Scientist: The target is a halobacterial output domain-containing protein: MSQSTTIRMSEFDVEGTEPLSRTIYGAVAEAKGVDPLDLAPLAQVIDCDSLDKFVAQSSDNVTFSIQFEYAGCRVTITETEISIDPKEDS

The starting nanobody, numbered sequentially, is: QVQLVESGGGLVQAGGSLRLSCAASGFISDSDPMGWYRQAPGKEREFVAAIVASINATYYADSVKGRFTISRDNAKNTVYLQMNSLKPEDTAVYYCAVTSSYWNDDSSEYSYWGQGTQVTVSS

This is the structural model for those sequences.
């Protein structure tokens, strides 16, 4: 049921009012095939306000990478995309 | 309050590599960027790379992306800058810094700086 998910940052920036935490919740739930309400709060893993501030303040002259694990997925955020990669269970 | 000590600078040929270290003493907020700036003679100090521990973020100036990698030792209050594919244009004094904002701009209430370490890249 696990599958990788990639979201273009251009899609996220269009709305301007959606916090990254909501997008990450949805993407992780989809990647794991679970209800978003069954996930632990993202705030237990990462400072959501700092995350939003960092991404909102980033400029075209800077490249960045934010990586953390959440709900058994590797979450990677760059200037171009958000990637959700479920941890393989072999 | 906070003391920053850089090490690892030196003379290296173009295409070579160096690894800089910066050890901090005193309290550093996990939300404050810790990283590197550089200044060549007669030029303005420019941002190179930084890490924000609270969100595990790393970020780089366009001029060094793909060649430099910043990292942090979780057990030590220390950051490293791995510099690969060095060019003569990278010659500068490299300063470790902890700032209260991501870009050391007008919103910064404070900043702490090391004394700098010289990096010289010969052609």
């Amino acid at each position: 049921m696990s599958q990788s998910t990639t979201i273009r940052m251009s899609e996220f920036d269009v709305e301007g009012t959606e916090p990254l935490s909501r997008t990450i919740y949805g993407a992780v739930a989809e990647a794991k095939g679970v209800d978003p309400l069954d996930l632990a709060p993202l705030a237990q893993v990462i400072d959501c306000d700092s995350l939003d501030k960092f991404v909102a303040q980033s400029s075209d002259n800077v490249t960045f990478s934010i990586q953390f694990e959440y709900a058994g997925c590797r979450v990677t955020i760059t200037e171009t995309e958000i990637s959700i990669d479920p941890k393989e269970d072999s | 309050q906070v003391q920053l000590v850089e090490s690892g600078g030196g003379l290296v040929q173009a295409g070579g590599s160096l690894r800089l270290s910066c050890a901090a003493s005193g309290f550093i907020s996990d939300s404050d960027p810790m990283g590197w700036y550089r200044q060549a003679p007669g030029k303005e100090r420019e941002f190179v790379a930084a890490i924000v521990a609270s969100i595990n973020a790393t970020y780089y100036a366009d001029s060094v992306k793909g060649r430099f990698t910043i990292s942090r030792d979780n057990a030590k209050n220390t950051v490293y800058l791995q510099m690969n594919s060095l060019k003569p244009e990278d010659t500068a004094v490299y300063y470790c810094a902890v700032t209260s904002s991501y870009w050391n701009d007008d919103s910064s209430e404070y900043s702490y700086w090391g004394q700098g370490t010289q990096v010289t890249v010969s052609s």

All structures here, and all verdicts on whether binding rises, falls or holds, are computed rather than measured.

The first step puts N56L in the binder's CDR2 and Y102D in its CDR3. What happens?

Colleague: The pair ranks far worse, with no reliable pose. In the starting design, N56 hydrogen-bonds to the backbone of target Q67, while Y102 bonds to the backbone of target S50 and lies against K53 and F54. Leucine has no polar side chain and aspartate no ring, so either loss could matter. The start remains the incumbent.

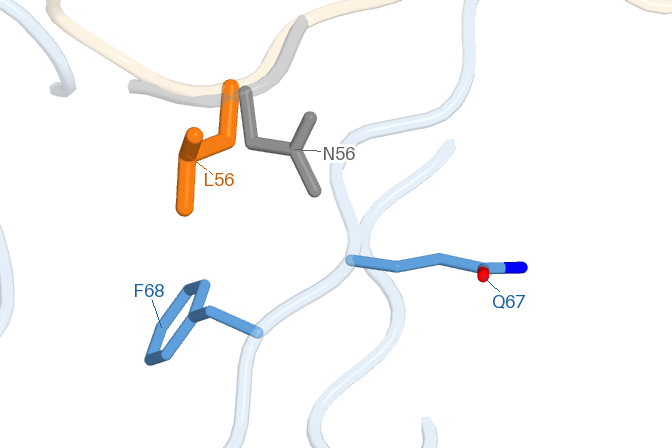
N56L near target Q67 and F68, with the old side chain gray, the new one orange and target residues blue. In every panel, a dashed line is a polar contact in that particular model; the text follows the consensus of the predictions, so the two can differ.

Scientist: What about T58I and Y59T, both in CDR2?

Colleague: The ranking is essentially unchanged, so neither is kept. I58 loses threonine's side-chain hydrogen bond to target S65 but retains the backbone pairing. T59 still meets target V62 and F64, though it no longer reaches F54, which the binder's V52 now touches. That may compensate for the missing ring.

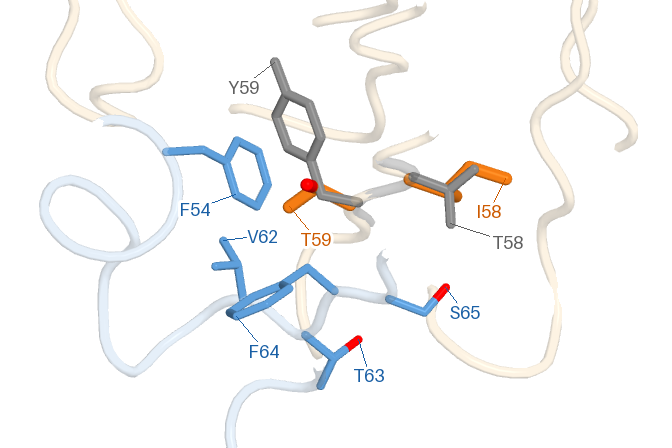
Y59T and T58I with target F54, V62, T63, F64 and S65.

Scientist: And T99S with W103R in CDR3?

Colleague: The predicted effect is negative. Binder position 99 makes no lasting contact either way. W103 rests on target S58 and V62 and bonds to the backbone of Q57, whereas arginine only grazes Q57. The binder's D62 also lets go of target N61. New bonds to target S50 and S59 apparently do not make up the difference.

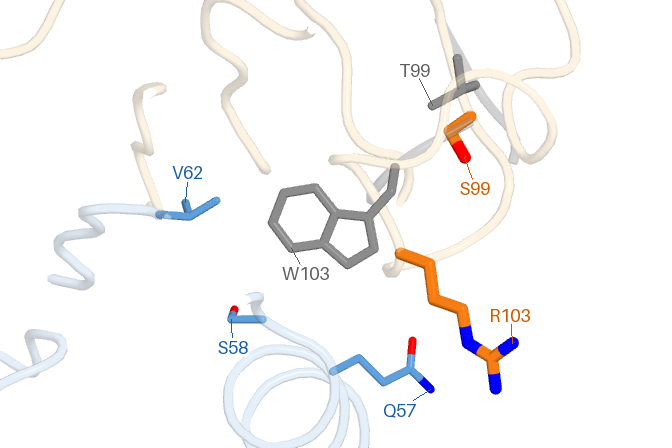
W103R and T99S with target Q57, S58 and V62.

Scientist: How do I55L and Y59H fare in CDR2?

Colleague: They bring a large predicted loss, and no convincing complex forms. The binder's I55 nestles among target I46, S50, L51 and F54, and its Y59 covers F54, V62 and F64. Leucine branches differently and histidine is more polar, so either might spoil the fit to this largely hydrophobic surface.

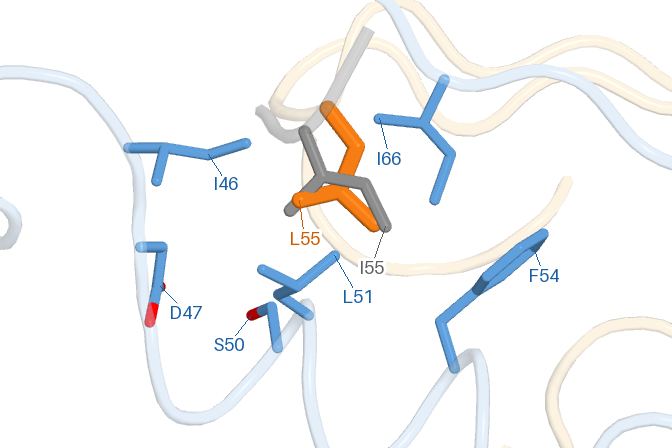
I55L with target I46, D47, S50, L51, F54 and I66.

Scientist: Suppose W103R comes with N104T instead.

Colleague: That ranks better and becomes the incumbent. R103 again gives up tryptophan's contacts and only brushes target Q57. T104 lightly touches target S59, N61 and V62, where asparagine had no steady partner. The binder's D62 trades its backbone bond with target N61 for a bond to T63. Since W103R appears in both a loss and a gain, its companion probably matters, though these slight contacts explain little.

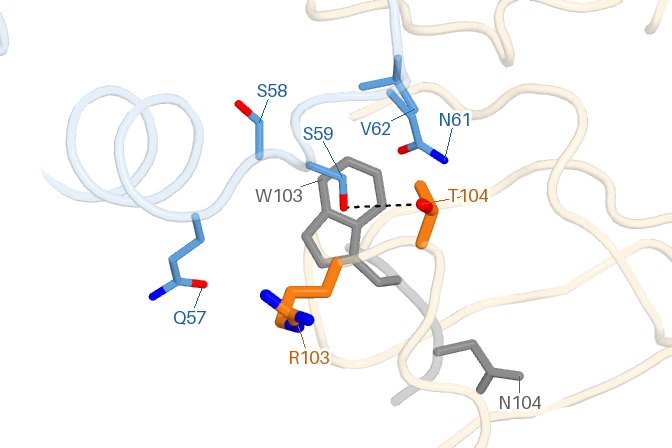
W103R and N104T with target Q57, S58, S59, N61 and V62.

Scientist: On that background, what do A57S and Y59W do in CDR2?

Colleague: The variant is far inferior by the score and has no dependable pose. The binder's A57 sits against target F54 and I66, where a hydroxyl may be costly to bury. Tryptophan also adds bulk where Y59 meets target F54, V62 and F64. The two effects cannot be separated here.

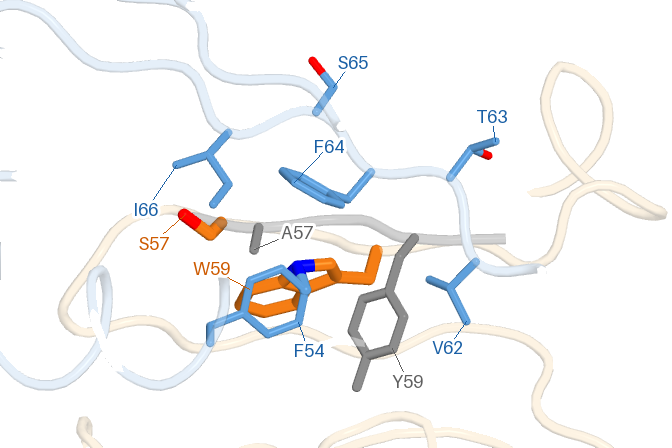
Y59W and A57S with target F54, V62, T63, F64, S65 and I66.

Scientist: What about A57F with T58I?

Colleague: This ranks far worse, again without a credible pose. T58I preserved the backbone bond to target S65 in an earlier step, so suspicion falls on A57F. The space beside target F54 and I66 plausibly fits a methyl group but not a phenyl ring.

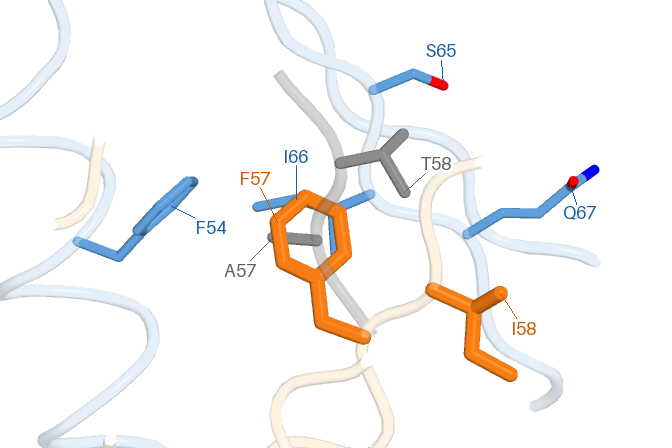
A57F and T58I with target F54, S65, I66 and Q67.

Scientist: Next is S31R in CDR1, together with T58M.

Colleague: Predicted binding stays about level, and the incumbent stands. S31 only skims target D47 and S50, while arginine forms a salt bridge with D47. An exposed ion pair may gain little over contact with water. M58 keeps the bond to target S65, which needs only the backbone.

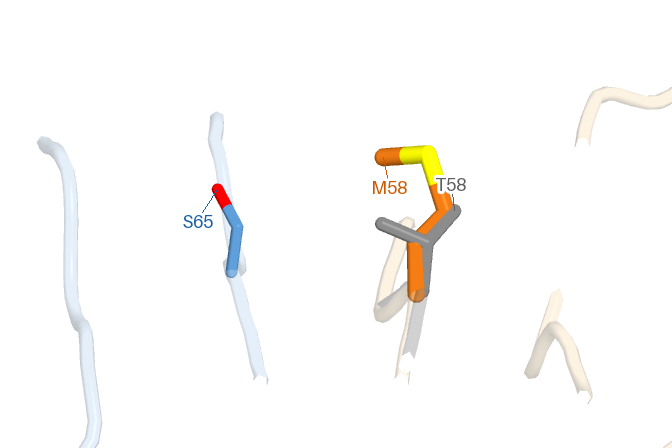
T58M with target S65.

Scientist: What comes of I55V in CDR2 and Y102F in CDR3?

Colleague: The variant is predicted to bind more weakly. The shorter V55 keeps target I46 and F54 but loses S50 and L51. F102 retains tyrosine's packing on target K53, F54 and Q57 and adds S50. Binder residues 57 and 59 stop packing against target F54, although P33 now reaches it. A looser hydrophobic core is a plausible cause, but the missing hydroxyl could contribute.

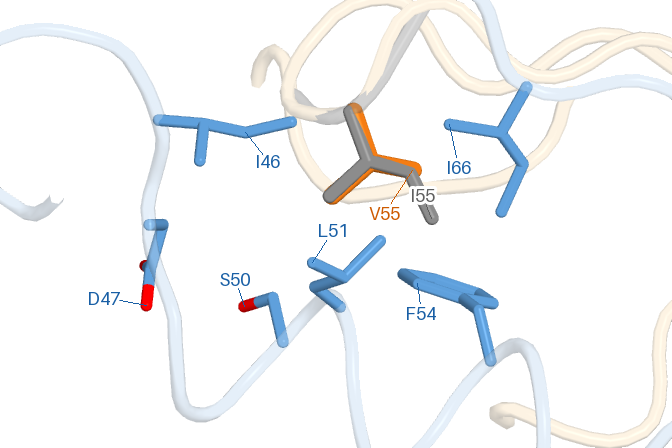
I55V with target I46, D47, S50, L51, F54 and I66.

Scientist: And I55G with Y59L?

Colleague: The predicted effect is strongly negative, with no trustworthy pose. Glycine removes the whole side chain that fills the space around target I46, L51 and F54, and leucine replaces the ring over V62 and F64. Binder position 59 accepted threonine earlier, so I suspect the glycine more.

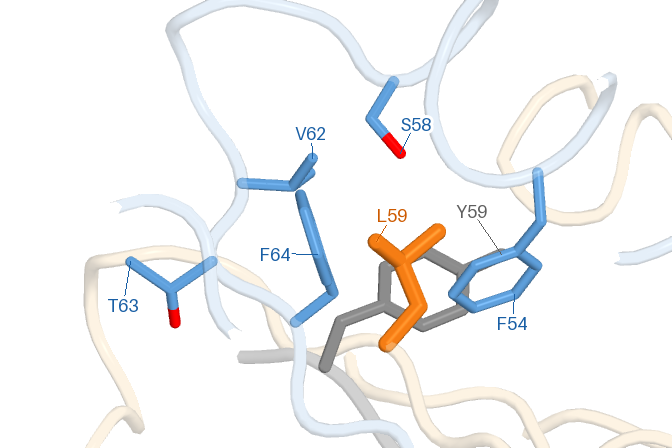
Y59L with target F54, S58, V62, T63 and F64.

Scientist: How about N56F in CDR2 and D105G in CDR3?

Colleague: That is a predicted gain, and both are carried forward. F56 exchanges asparagine's bond to the backbone of target Q67 for packing against I46 and F68, nonpolar partners that suit a phenyl ring. Target D47 also gains a hydrogen bond from binder S31, a backbone bond from binder S54 and contact with I55. Position 105 has no steady contact before or after, so F56 is the likelier source, though glycine could alter the loop.

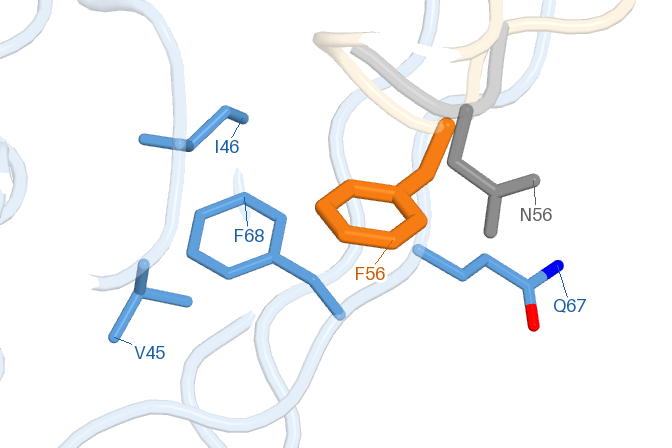
N56F with target V45, I46, Q67 and F68.

Scientist: What do P33A in CDR1 and S107E in CDR3 give?

Colleague: They rank far worse, and the complex is no longer confidently placed. Neither original residue has a steady hold on the target, so the contacts do not explain it. Loop shape or added charge might be involved.

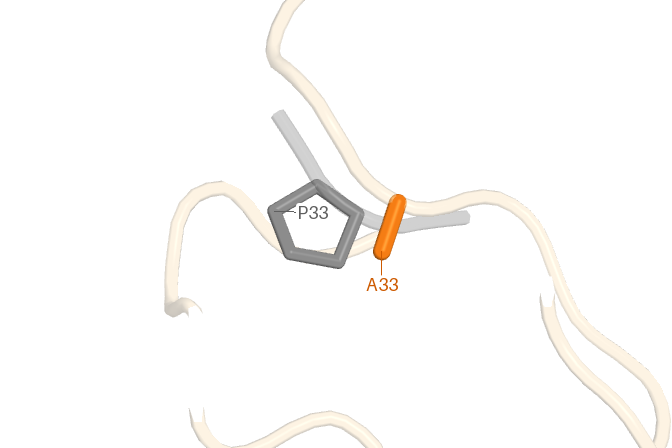
P33A, with no target residue close enough to be drawn.

Scientist: Then S54Y in CDR2 with Y102W in CDR3?

Colleague: The predicted loss is large, and no reliable pose emerges. The binder's S54 pairs backbones with target D47, while Y102 bonds to target S50 and lies along K53, F54 and Q57 on the helix. Both substitutions add bulk at close contacts, so crowding is a reasonable guess.

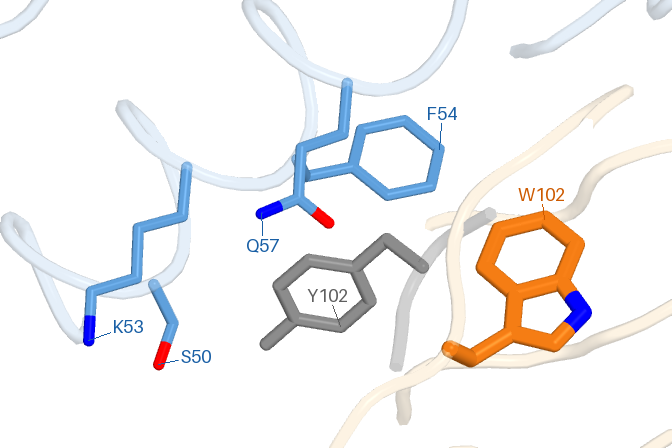
Y102W laid onto the earlier design's pose, with target S50, K53, F54 and Q57.

Scientist: What if P33A is paired with T58E?

Colleague: This is superior by the score and becomes the incumbent. A33, like proline, has no steady target contact, and E58 keeps the backbone bond to target S65. The new contact is elsewhere, a bond from the backbone of binder S100 to target K53, perhaps through a small loop shift. Evidently P33A can be tolerated, which points toward S107E in the earlier loss.

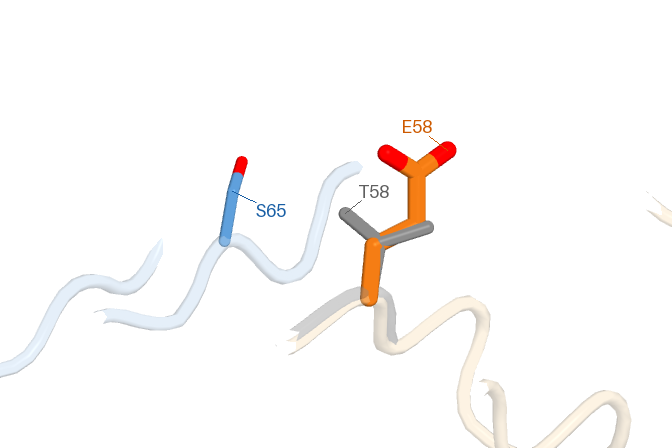
T58E with target S65.

Scientist: How do S31T in CDR1 and Y102L in CDR3 compare?

Colleague: The variant is predicted to bind much more weakly. S31 hydrogen-bonds to target D47 and S50, but threonine hardly reaches them. L102 keeps target K53 and F54 while losing both the packing and the backbone bond at Q57. Binder I55 also loses target D47, and binder S100 loses K53. The grip seems to loosen along the whole helix.

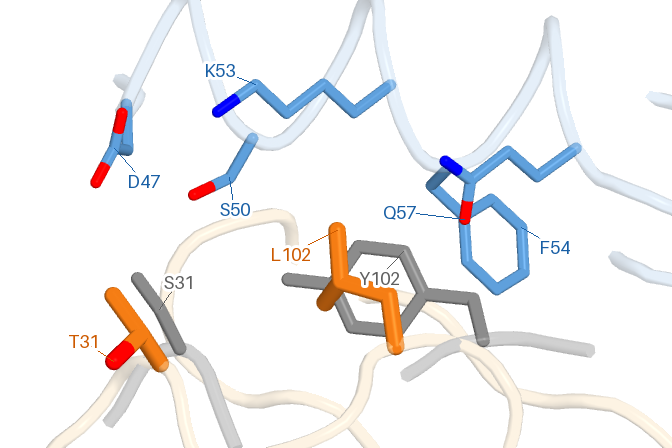
Y102L and S31T with target D47, S50, K53, F54 and Q57.

Scientist: And two tryptophans in CDR2, F56W and Y59W?

Colleague: They rank worse. W56 keeps target I46 and F68 and adds V45, while W59 has the same partners as tyrosine. Binder S54 gains a bond to target D47, but binder S31 loses its bonds to D47 and S50, and binder D62 its bond to T63. The larger rings may nudge these polar contacts out of alignment. As W59 can hold a pose here, A57S looks more suspect in their earlier pairing.

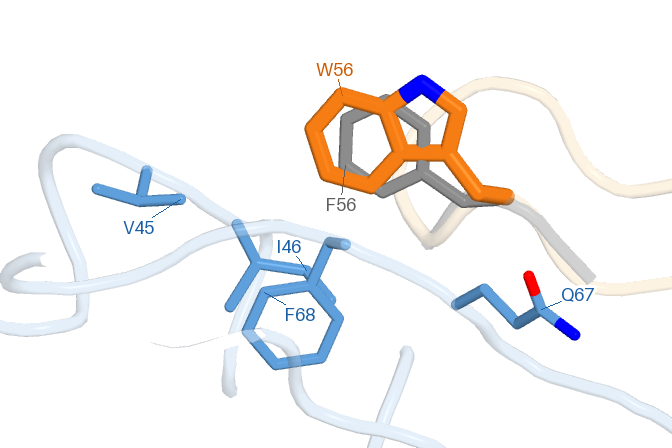
F56W with target V45, I46, Q67 and F68.

Scientist: What about I55M with F56S?

Colleague: The result is far inferior by the score, with no believable pose. Flexible methionine replaces the branched side chain seated among target I46, D47, S50, L51 and F54, and serine removes the ring against I46 and F68. Weakening neighbouring hydrophobic contacts together probably costs too much.

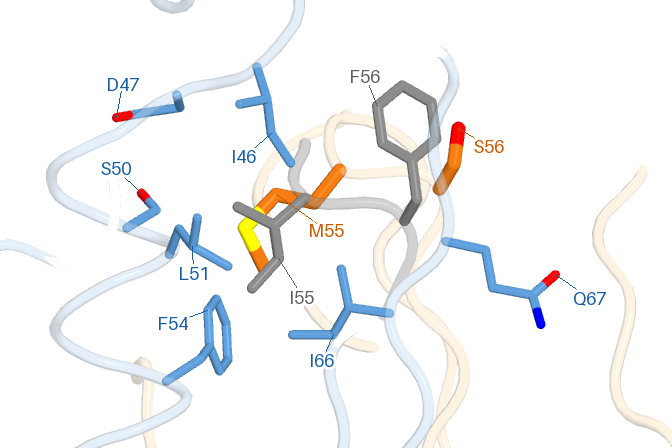
I55M and F56S with target I46, D47, S50, L51, F54, I66 and Q67.

Scientist: And F56Y in CDR2 with Y102K in CDR3?

Colleague: That ranks far worse and yields no secure pose. Y56 would bring a hydroxyl toward the nonpolar target I46 and F68. K102 would replace the ring on target K53, F54 and Q57 with a positive charge close to that lysine. Repulsion is plausible, but neither substitution is isolated.

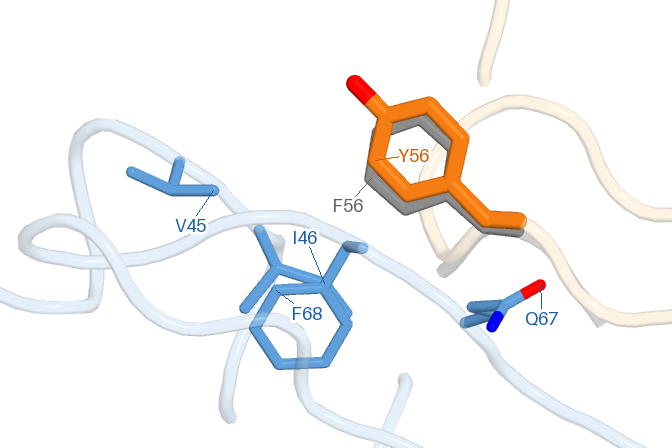
F56Y with target V45, I46, Q67 and F68.

Scientist: Which design is best overall?

Colleague: The incumbent carrying P33A, N56F, T58E, W103R, N104T and D105G. It ranks far better than the start, and its interface is predicted with confidence.

Its sequence is: QVQLVESGGGLVQAGGSLRLSCAASGFISDSDAMGWYRQAPGKEREFVAAIVASIFAEYYADSVKGRFTISRDNAKNTVYLQMNSLKPEDTAVYYCAVTSSYRTGDSSEYSYWGQGTQVTVSS

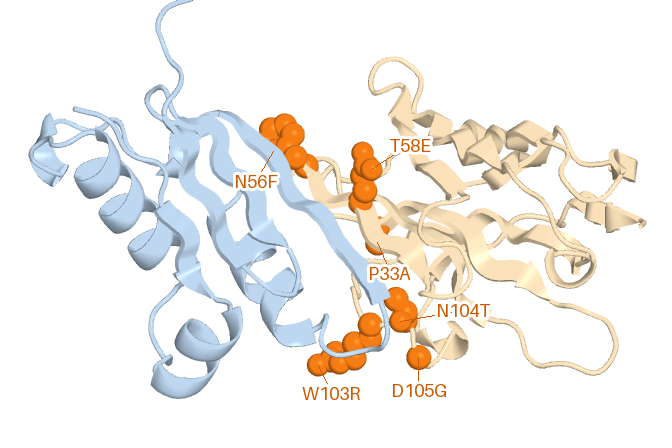
The whole final complex, with the target pale blue, the binder pale orange and side chains that differ from the start as orange spheres.

Scientist: So what does this target want from a binder?

Colleague: The predictions favor a CDR2 that pairs with the target's strand and covers the hydrophobic surface between strand and helix. Binder E58 and framework Y60 make backbone bonds to target S65 and T63, and position 58 accepts varied side chains. The packing favors branched isoleucine at binder 55 against target I46, L51 and F54, phenylalanine at 56 against I46 and F68, and small alanine at 57 against F54 and I66. Tyrosine at binder 59 covers target F54, V62 and F64, although threonine is tolerated in one pairing.

Along the helix, they favor tyrosine at binder 102 against target K53, F54 and Q57, with serines at binder 31 and 54 engaging target D47. Binder R103 and T104 add contacts with target Q57 and V62.

They argue against replacing binder I55 or Y102, since every variant that does so ranks worse, and against extra bulk at binder 54 and 57 or tryptophans at 56 and 59. Because all substitutions come in pairs, each preference is an inference, but overall a close fit fares better than simply adding size or charge.